The target is a DUF1484 family protein from the Telluria group, possibly a single domain of it.

Target sequence: MLPTLEIHHRFQLLTQAVGQAAQACSGERLLPAELRNSVQRLDQHADKLGEMLATADSAQLERLLAAMRVLVERARQVCINVPQISAHTRSAVQAVQSQLQELQTDLSTRA

Starting minibinder: SDDDDDEIDEELRRLARIAQGYYDIAERKLRAYRARLREEGPDPETEAIILALYRLMFKLFAQMRALRRRLDA

Predicted structure:
């Protein structure tokens, strides 16, 4: 049960970071569409992660996390290529990447 | 309208505060549980409480996502 609790804890941190990124994007009116869309899709995937973690389907969870890695990398690249994006939004995207990395590290060490 | 958007923003902030409260409680319980687990062993009741808090937070985040979609529409 404790490893399950630690993974749920990491999931909550990731979900929180994604929500903060989505909030930042909503507050920025001149945001590139690719960044907005990537973060919206991240938000949708975070919605599904809780359900899959509850079912303990590790293969499905890994597939969803892989999809989230792609979306986070796209969002990061837009932030690099478009310097006009606010520091707040840029930091929120970086936090998603950091939390996703921490979750995957924890999953790898507990496998 | 602008008034509806302000109401959605206020509700988003309210839900965020509630979720932060659940997170803070769950974090304190998990930290305390980690500290005593080695000496006292597993406690299924404590584990169930922490999991219930995480499930409540997940539902709040889903509500917040739905509200954000209305704001962006």
């Amino acid at each position: 049960m404790l490893p399950t609790l630690e993974i749920h804890h990491r999931f909550q941190l990731l979900t929180q970071a994604v929500g903060q990124a989505a909030q930042a994007c909503s507050g920025e009116r001149l945001l590139p569409a690719e960044l907005r869309n990537s973060v919206q899709r991240l938000d949708q995937h975070a919605d599904k992660l809780g359900e899959m973690l509850a079912t303990a389907d590790s293969a499905q969870l890994e597939r969803l996390l892989a999809a989230m890695r792609v979306l986070v990398e796209r969002a990061r690249q837009v932030c690099i290529n478009v310097p006009q994006i606010s520091a707040h939004t840029r930091s929120a995207v970086q936090a998603v990447q950091s939390q996703l990395q921490e979750l995957q590290t924890d999953l790898s060490t507990r496998a | 309208s602008d008034d509806d958007d302000d109401e959605i923003d206020e509700e988003l902030r309210r839900l965020a505060r509630i979720a932060q409260g659940y997170y803070d409680i769950a974090e304190r319980k998990l930290r305390a549980y980690r500290a005593r687990l080695r000496e006292e062993g597993p406690d299924p009741e404590t584990e169930a409480i922490i999991l219930a808090l995480y499930r409540l937070m997940f539902k709040l985040f889903a509500q917040m996502r739905a509200l954000r979609r209305r704001l962006d529409a």

Nothing here comes from a binding experiment; every structure and effect is predicted.

## Mutant 1

Would dropping E to I at position 47 from the panel mean missing a better binder?

Prediction: No, binding declines. In the binder's second helix, E47 lies against M1 and L5 at the target's N-terminal end. Isoleucine replaces its flexible, charged side chain with a branched hydrocarbon, and no reliable complex emerges. Having nonpolar neighbours evidently does not guarantee that a nonpolar residue will fit.

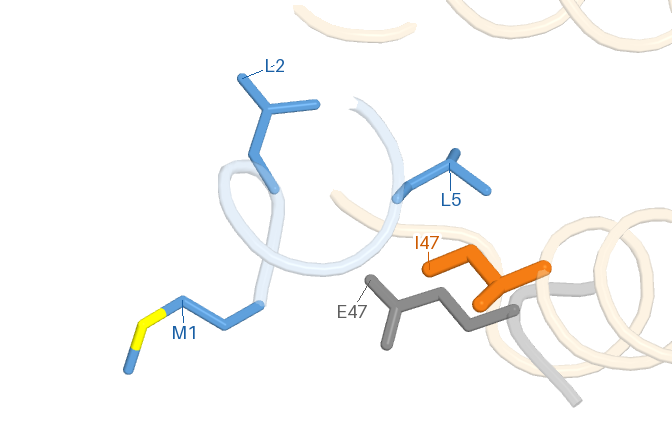
E to I at position 47 near target M1, L2 and L5, with the old side chain gray, the new one orange and target residues blue. In every panel, a dashed line is a polar contact in that particular model; a bond that most other predictions lack is treated as absent in the text.

## Mutant 2

Up, down, or flat: binding after L to F at position 30?

Prediction: Flat. L30, in the binder's first helix, rests on target L5 and H9. Phenylalanine keeps both and reaches target E6, but binder E47 leaves L5 and binder Y54 loses its hydrogen bond to H9. Gains and losses may cancel, and the parent sequence keeps leucine.

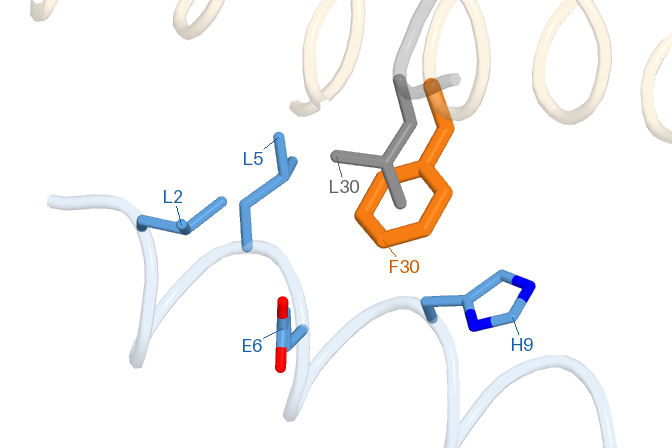
L to F at position 30, with target L2, L5, E6 and H9.

## Mutant 3

Is there any binding benefit from F to V at position 61?

Prediction: None, it is a liability. F61, in the second helix, covers target T15 and Q16. With valine, the binder's placement becomes uncertain. This short, branched side chain may fail to span the gap, and it also favors helices less.

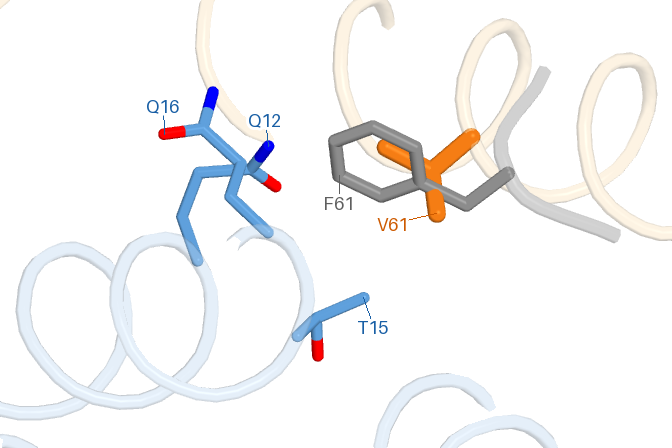
F to V at position 61, with target Q12, T15 and Q16.

## Mutant 4

Is F to Q at position 61 harmful or helpful to the complex with the target?

Prediction: Helpful. Glutamine keeps the contact with target T15 and gives up the one with Q16, so added contact does not explain the gain. A long, flexible amide plausibly suits this polar patch better than an aromatic ring or a stubby valine. This mutant becomes the parent sequence.

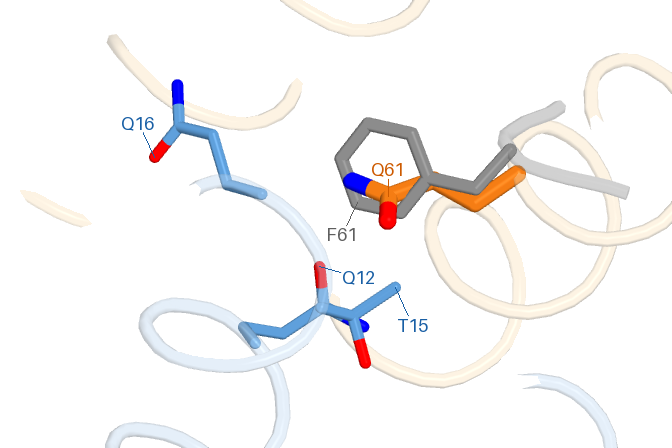
F to Q at position 61, with target Q12, T15 and Q16.

## Mutant 5

Would leaving out F to Y at position 58 mean overlooking a better binder?

Prediction: No, binding declines sharply. Binder F58, midway along the second helix, sits against target F11 and G50. Tyrosine adds only a hydroxyl, yet no dependable pose is found. The ring probably occupies a snug, nonpolar site with neither room nor a partner for that group.

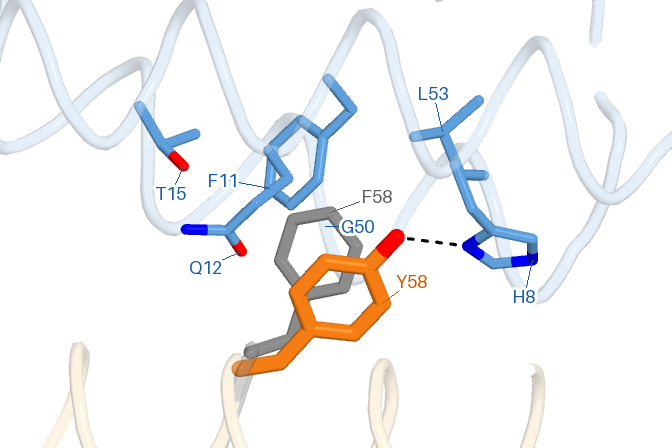
F to Y at position 58, with target H8, F11, Q12, T15, G50 and L53.

## Mutant 6

Does binding go up, go down or stay flat after R to V at position 68?

Prediction: Down, by a wide margin. Near the binder's C-terminus, R68 leans on target A22 and forms a salt bridge with target D43. Valine has neither the reach nor the charge to do the same, which likely explains why this mutant cannot be placed with confidence.

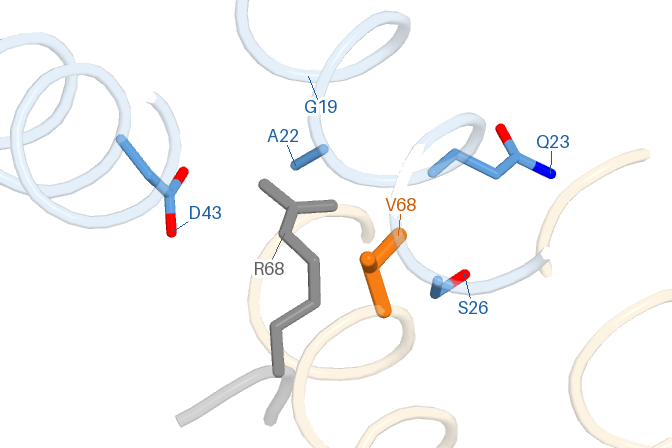
R to V at position 68, with target G19, A22, Q23, S26 and D43.

## Mutant 7

Does E to M at position 47 bring any binding benefit?

Prediction: No, it is a liability. In the current parent sequence, E47 touches target M1 and L5 and hydrogen-bonds to the M1 backbone. Methionine contacts target L2 and L5 and cannot keep that bond.

Other contacts shift too. Binder Y23 trades target L13 for a hydrogen bond to Q12, binder R34 replaces E27 and L30 at target H9, and binder R69 pairs with target D43. The new contacts apparently do not repay the losses.

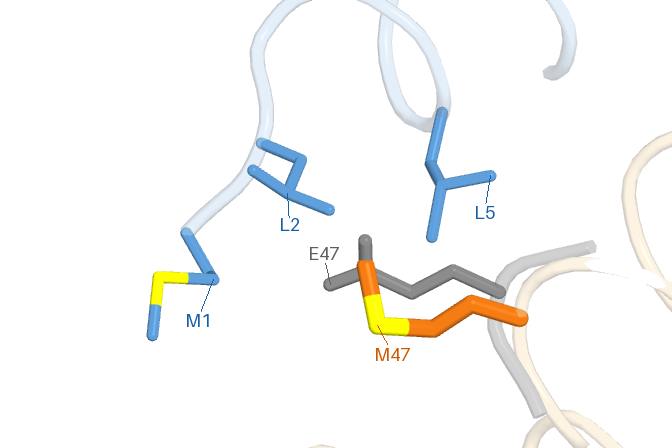
E to M at position 47, with target M1, L2 and L5.

## Mutant 8

Does Y to S at position 54 harm or help the complex?

Prediction: It is very harmful. Binder Y54, in the second helix, lies across target H8, H9 and Q12, with a backbone hydrogen bond involving Q12. The serine mutant yields no trustworthy pose. Serine retains a hydroxyl but little bulk, so it probably leaves a hollow in the heart of the interface.

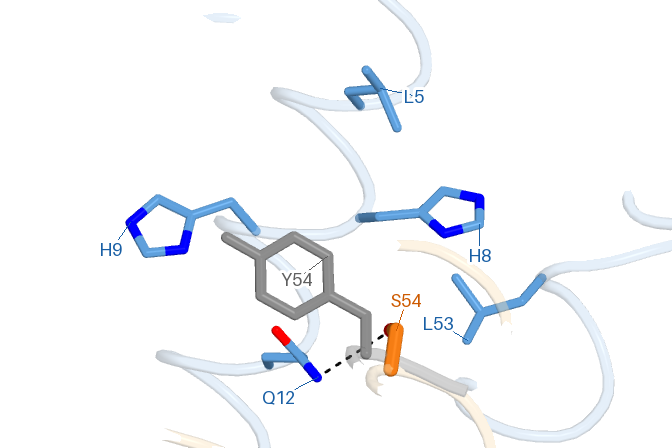
Y to S at position 54, with target L5, H8, H9, Q12 and L53.

## Mutant 9

If L to T at position 51 were cut from the panel, would a better binder be lost?

Prediction: No, binding falls steeply. One helical turn before Y54, binder L51 nestles against target L5 and H8. With threonine, the binding mode is unresolved. Being shorter, more polar and less suited to a helix, threonine probably cannot reproduce leucine's hydrophobic packing.

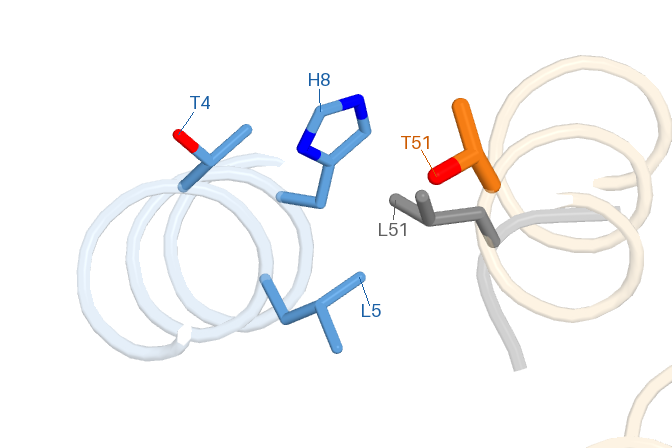
L to T at position 51, with target T4, L5 and H8.

## Mutant 10

Up, down, or flat: binding after E to L at position 47?

Prediction: Far down. Leucine cannot make the hydrogen bond from binder E47 to the target's M1 backbone, and no convincing complex forms. Since leucine favors helices, the shared problem with isoleucine and methionine is more likely the missing carboxylate than helix stability.

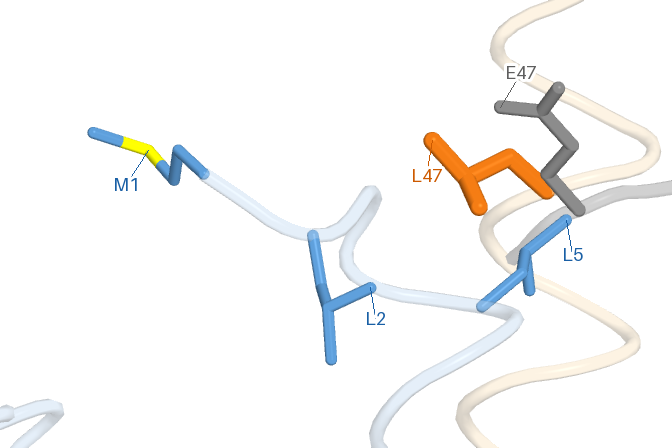
E to L at position 47, with target M1, L2 and L5.

## Mutant 11

Is there any binding benefit from A to H at position 19?

Prediction: Yes, there is a benefit. A19, in the binder's first helix, has no consistent contact with the target. Histidine reaches far enough to hydrogen-bond to target Q12, and binder Q61 now bonds to Q12 as well. This polar network seems to outweigh the loss of a hydrogen bond between binder D72 and target Q40. H19 joins Q61 in the parent sequence.

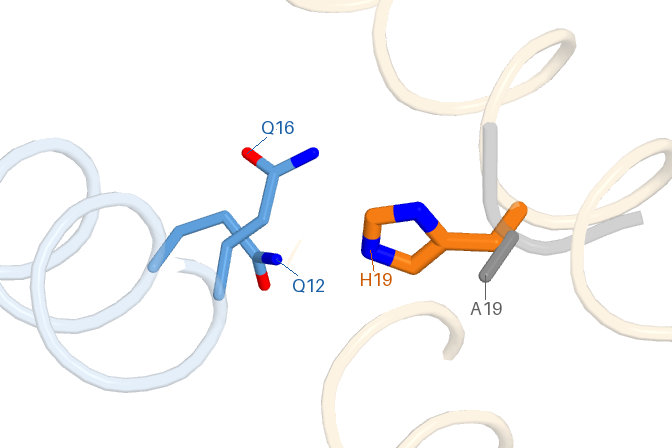
A to H at position 19, with target Q12 and Q16.

## Mutant 12

With H19 in place, is E to L at position 47 harmful or helpful to the complex?

Prediction: Very harmful. This time the contacts can be compared: binder E47 touches target M1 and L5, whereas leucine keeps only L5. Binder Y54 also loses its hydrogen bond to target H9. The improvement at position 19 does not rescue this substitution.

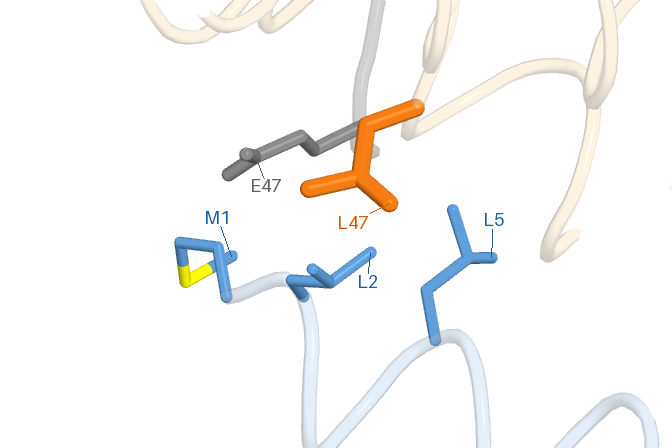
E to L at position 47 in the H19 background, with target M1, L2 and L5.

## Mutant 13

Would dropping E to Q at position 27 mean missing a better binder?

Prediction: No, it binds about the same. Binder E27, in the first helix, hydrogen-bonds to target H9, and glutamine does likewise, although binder Q61 loses its bond to target Q12. The hydrogen bond seems to matter more here than the charge. The parent sequence retains E27.

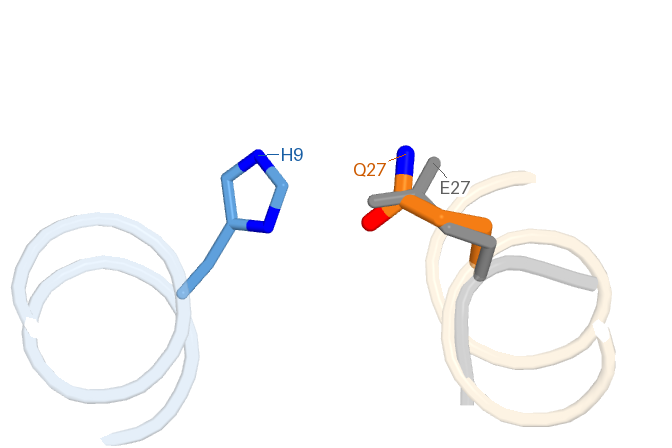
E to Q at position 27, with target H9.

## Mutant 14

Does binding rise, fall or hold after E to N at position 47?

Prediction: It falls sharply. Asparagine stays on target L5 but lets go of M1. Binder L37 also parts from target L2, binder Y23 from target L13, and binder Q61 loses its bond to target Q12. Polarity alone is therefore not enough. Glutamate's length and charge together may suit the target's positively charged amino terminus.

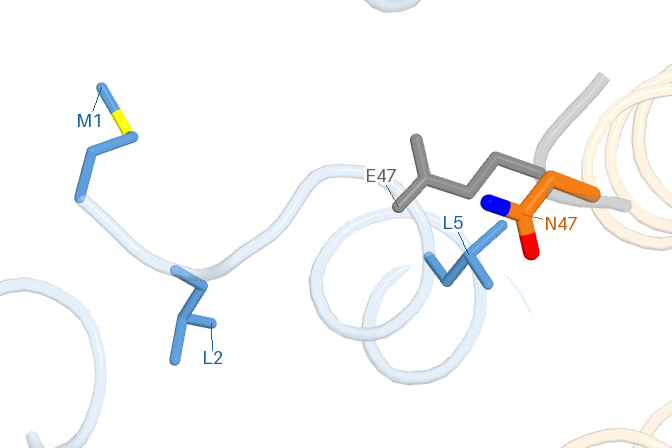
E to N at position 47, with target M1, L2 and L5.

## Mutant 15

Does Q to S at position 61 offer any binding benefit?

Prediction: None, it is a liability. Binder Q61 hydrogen-bonds to target Q12 and rests on T15, while serine only grazes them. The bond from binder Y54 to target H9 also disappears. Taken with the valine result, this suggests that the position needs reach as well as polarity.

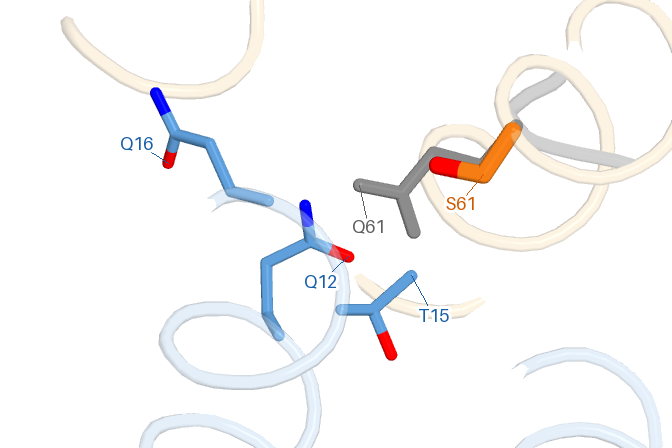
Q to S at position 61, with target Q12, T15 and Q16.

## Mutant 16

Is R to H at position 65 harmful or helpful to the complex?

Prediction: Harmful. Binder R65, in the second helix, lies along target D43, A46 and D47 and forms a salt bridge with D47. Histidine keeps these neighbours and hydrogen-bonds to both aspartates, but the salt bridge is gone. Histidine is mostly uncharged at neutral pH, and this acidic patch appears to prefer a full positive charge.

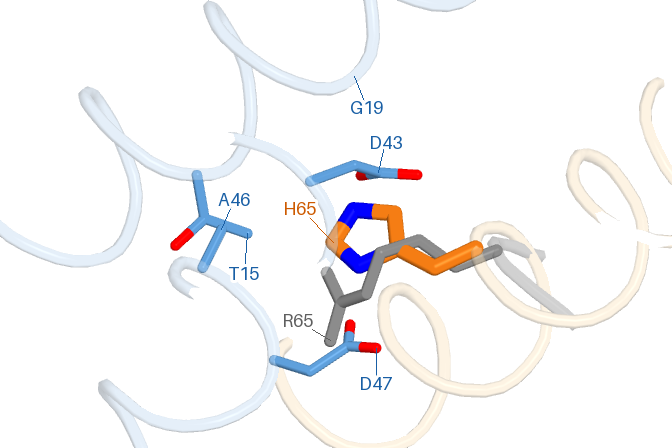
R to H at position 65, with target T15, G19, D43, A46 and D47.

## Mutant 17

Would omitting R to V at position 34 mean passing over a better binder?

Prediction: No, binding declines steeply. Late in the binder's first helix, R34 forms a salt bridge with target E6. Valine loses it and merely brushes target M1.

The interface also rearranges. Binder H19 loses its bond to target Q12, and binder Y23 and L30 leave target L13 and L5, respectively. New links from Y23 to Q12 and from binder R65 to target D43 do not compensate, suggesting that R34 helps hold the first helix in position.

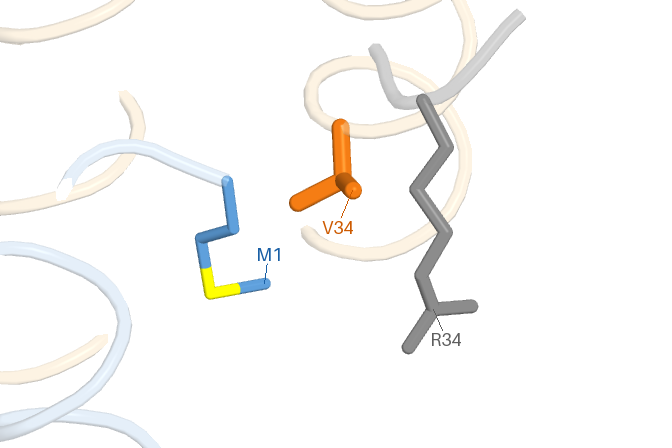
R to V at position 34, with the old binder laid onto the new pose and target M1 drawn.

## Mutant 18

Up, down, or flat: binding after R to N at position 34?

Prediction: Down. Asparagine gives up the salt bridge to target E6 and finds no lasting partner. Binder H19 gains contact with target Q16, but binder L37, E47 and D72 lose their links to target L2, M1 and S26, respectively. The penalty is smaller than with valine, yet both results point to a need for a long, positive side chain.

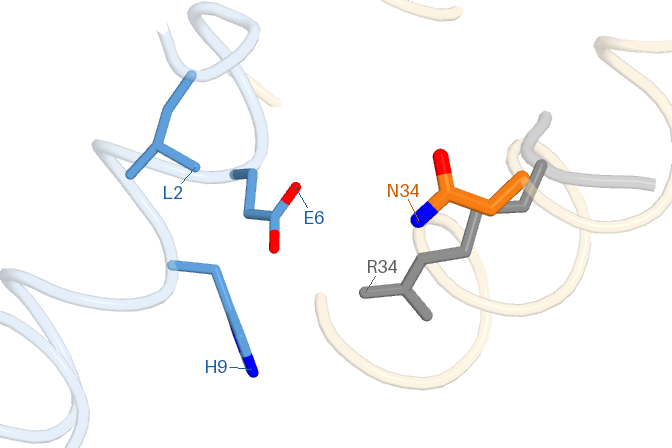
R to N at position 34, with target L2, E6 and H9.

## Mutant 19

Is there any binding benefit from Y to I at position 54?

Prediction: Yes, a large one. In the current parent sequence, Y54 contacts target H8 and H9 and hydrogen-bonds to H9. Isoleucine forfeits that bond but fits against H8, H9 and Q12. Binder H19 and Y23 settle on target Q16, giving up the Q12 bond and the L13 contact, respectively, while binder E47 leaves target M1.

Together with the serine result, this suggests that nonpolar bulk matters more than a hydroxyl, and that a compact side chain may seat the helices better. The substitution is carried forward.

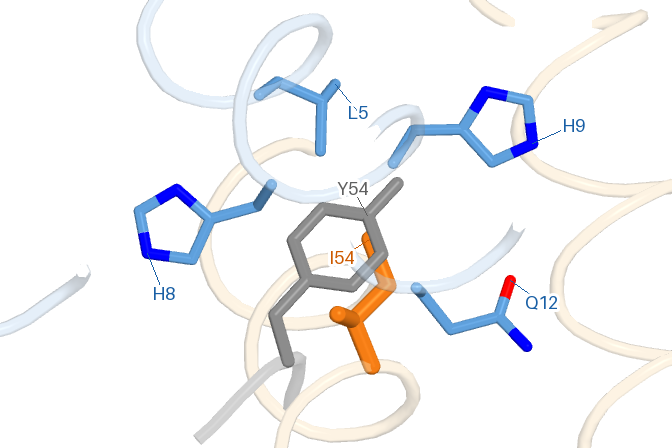
Y to I at position 54, with target L5, H8, H9 and Q12.

## What the target favors

The best design combines F to Q at position 61, A to H at position 19 and Y to I at position 54. It is predicted to bind far better than the starting minibinder, with a confidently modelled interface.

Final sequence: SDDDDDEIDEELRRLARIHQGYYDIAERKLRAYRARLREEGPDPETEAIILALIRLMFKLQAQMRALRRRLDA

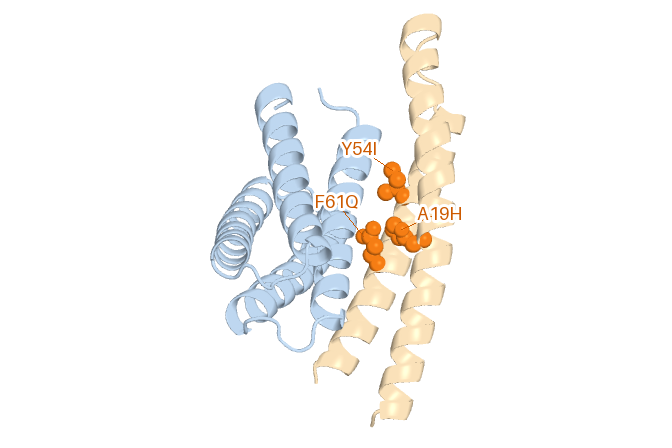
The final complex, with the target pale blue, the binder pale orange and side chains that differ from the start as orange spheres.

The predictions favor a nonpolar core on the binder: L51 against target L5 and H8, I54 against H8, H9 and Q12, and F58 against F11, Q12, T15 and L53. Small polar residues at 51 or 54 and tyrosine at 58 are strongly disfavored. Binder position 30, on target L5 and H9, accepts leucine or phenylalanine.

Beside the core, they favor polar side chains with enough reach: binder H19 at target Q16, Q61 at target T15, and glutamate or glutamine at binder position 27 for target H9. Valine and serine are best avoided at position 61.

Around the edges, they favor arginines facing the target's acids, with binder R34 paired to E6, R65 to D47 and R68 to D43. Every shorter, uncharged replacement tried there lowers predicted binding. They also favor keeping binder E47: although it has no steady target contact in the final model, isoleucine, methionine, leucine and asparagine all fare worse in the earlier parent sequences.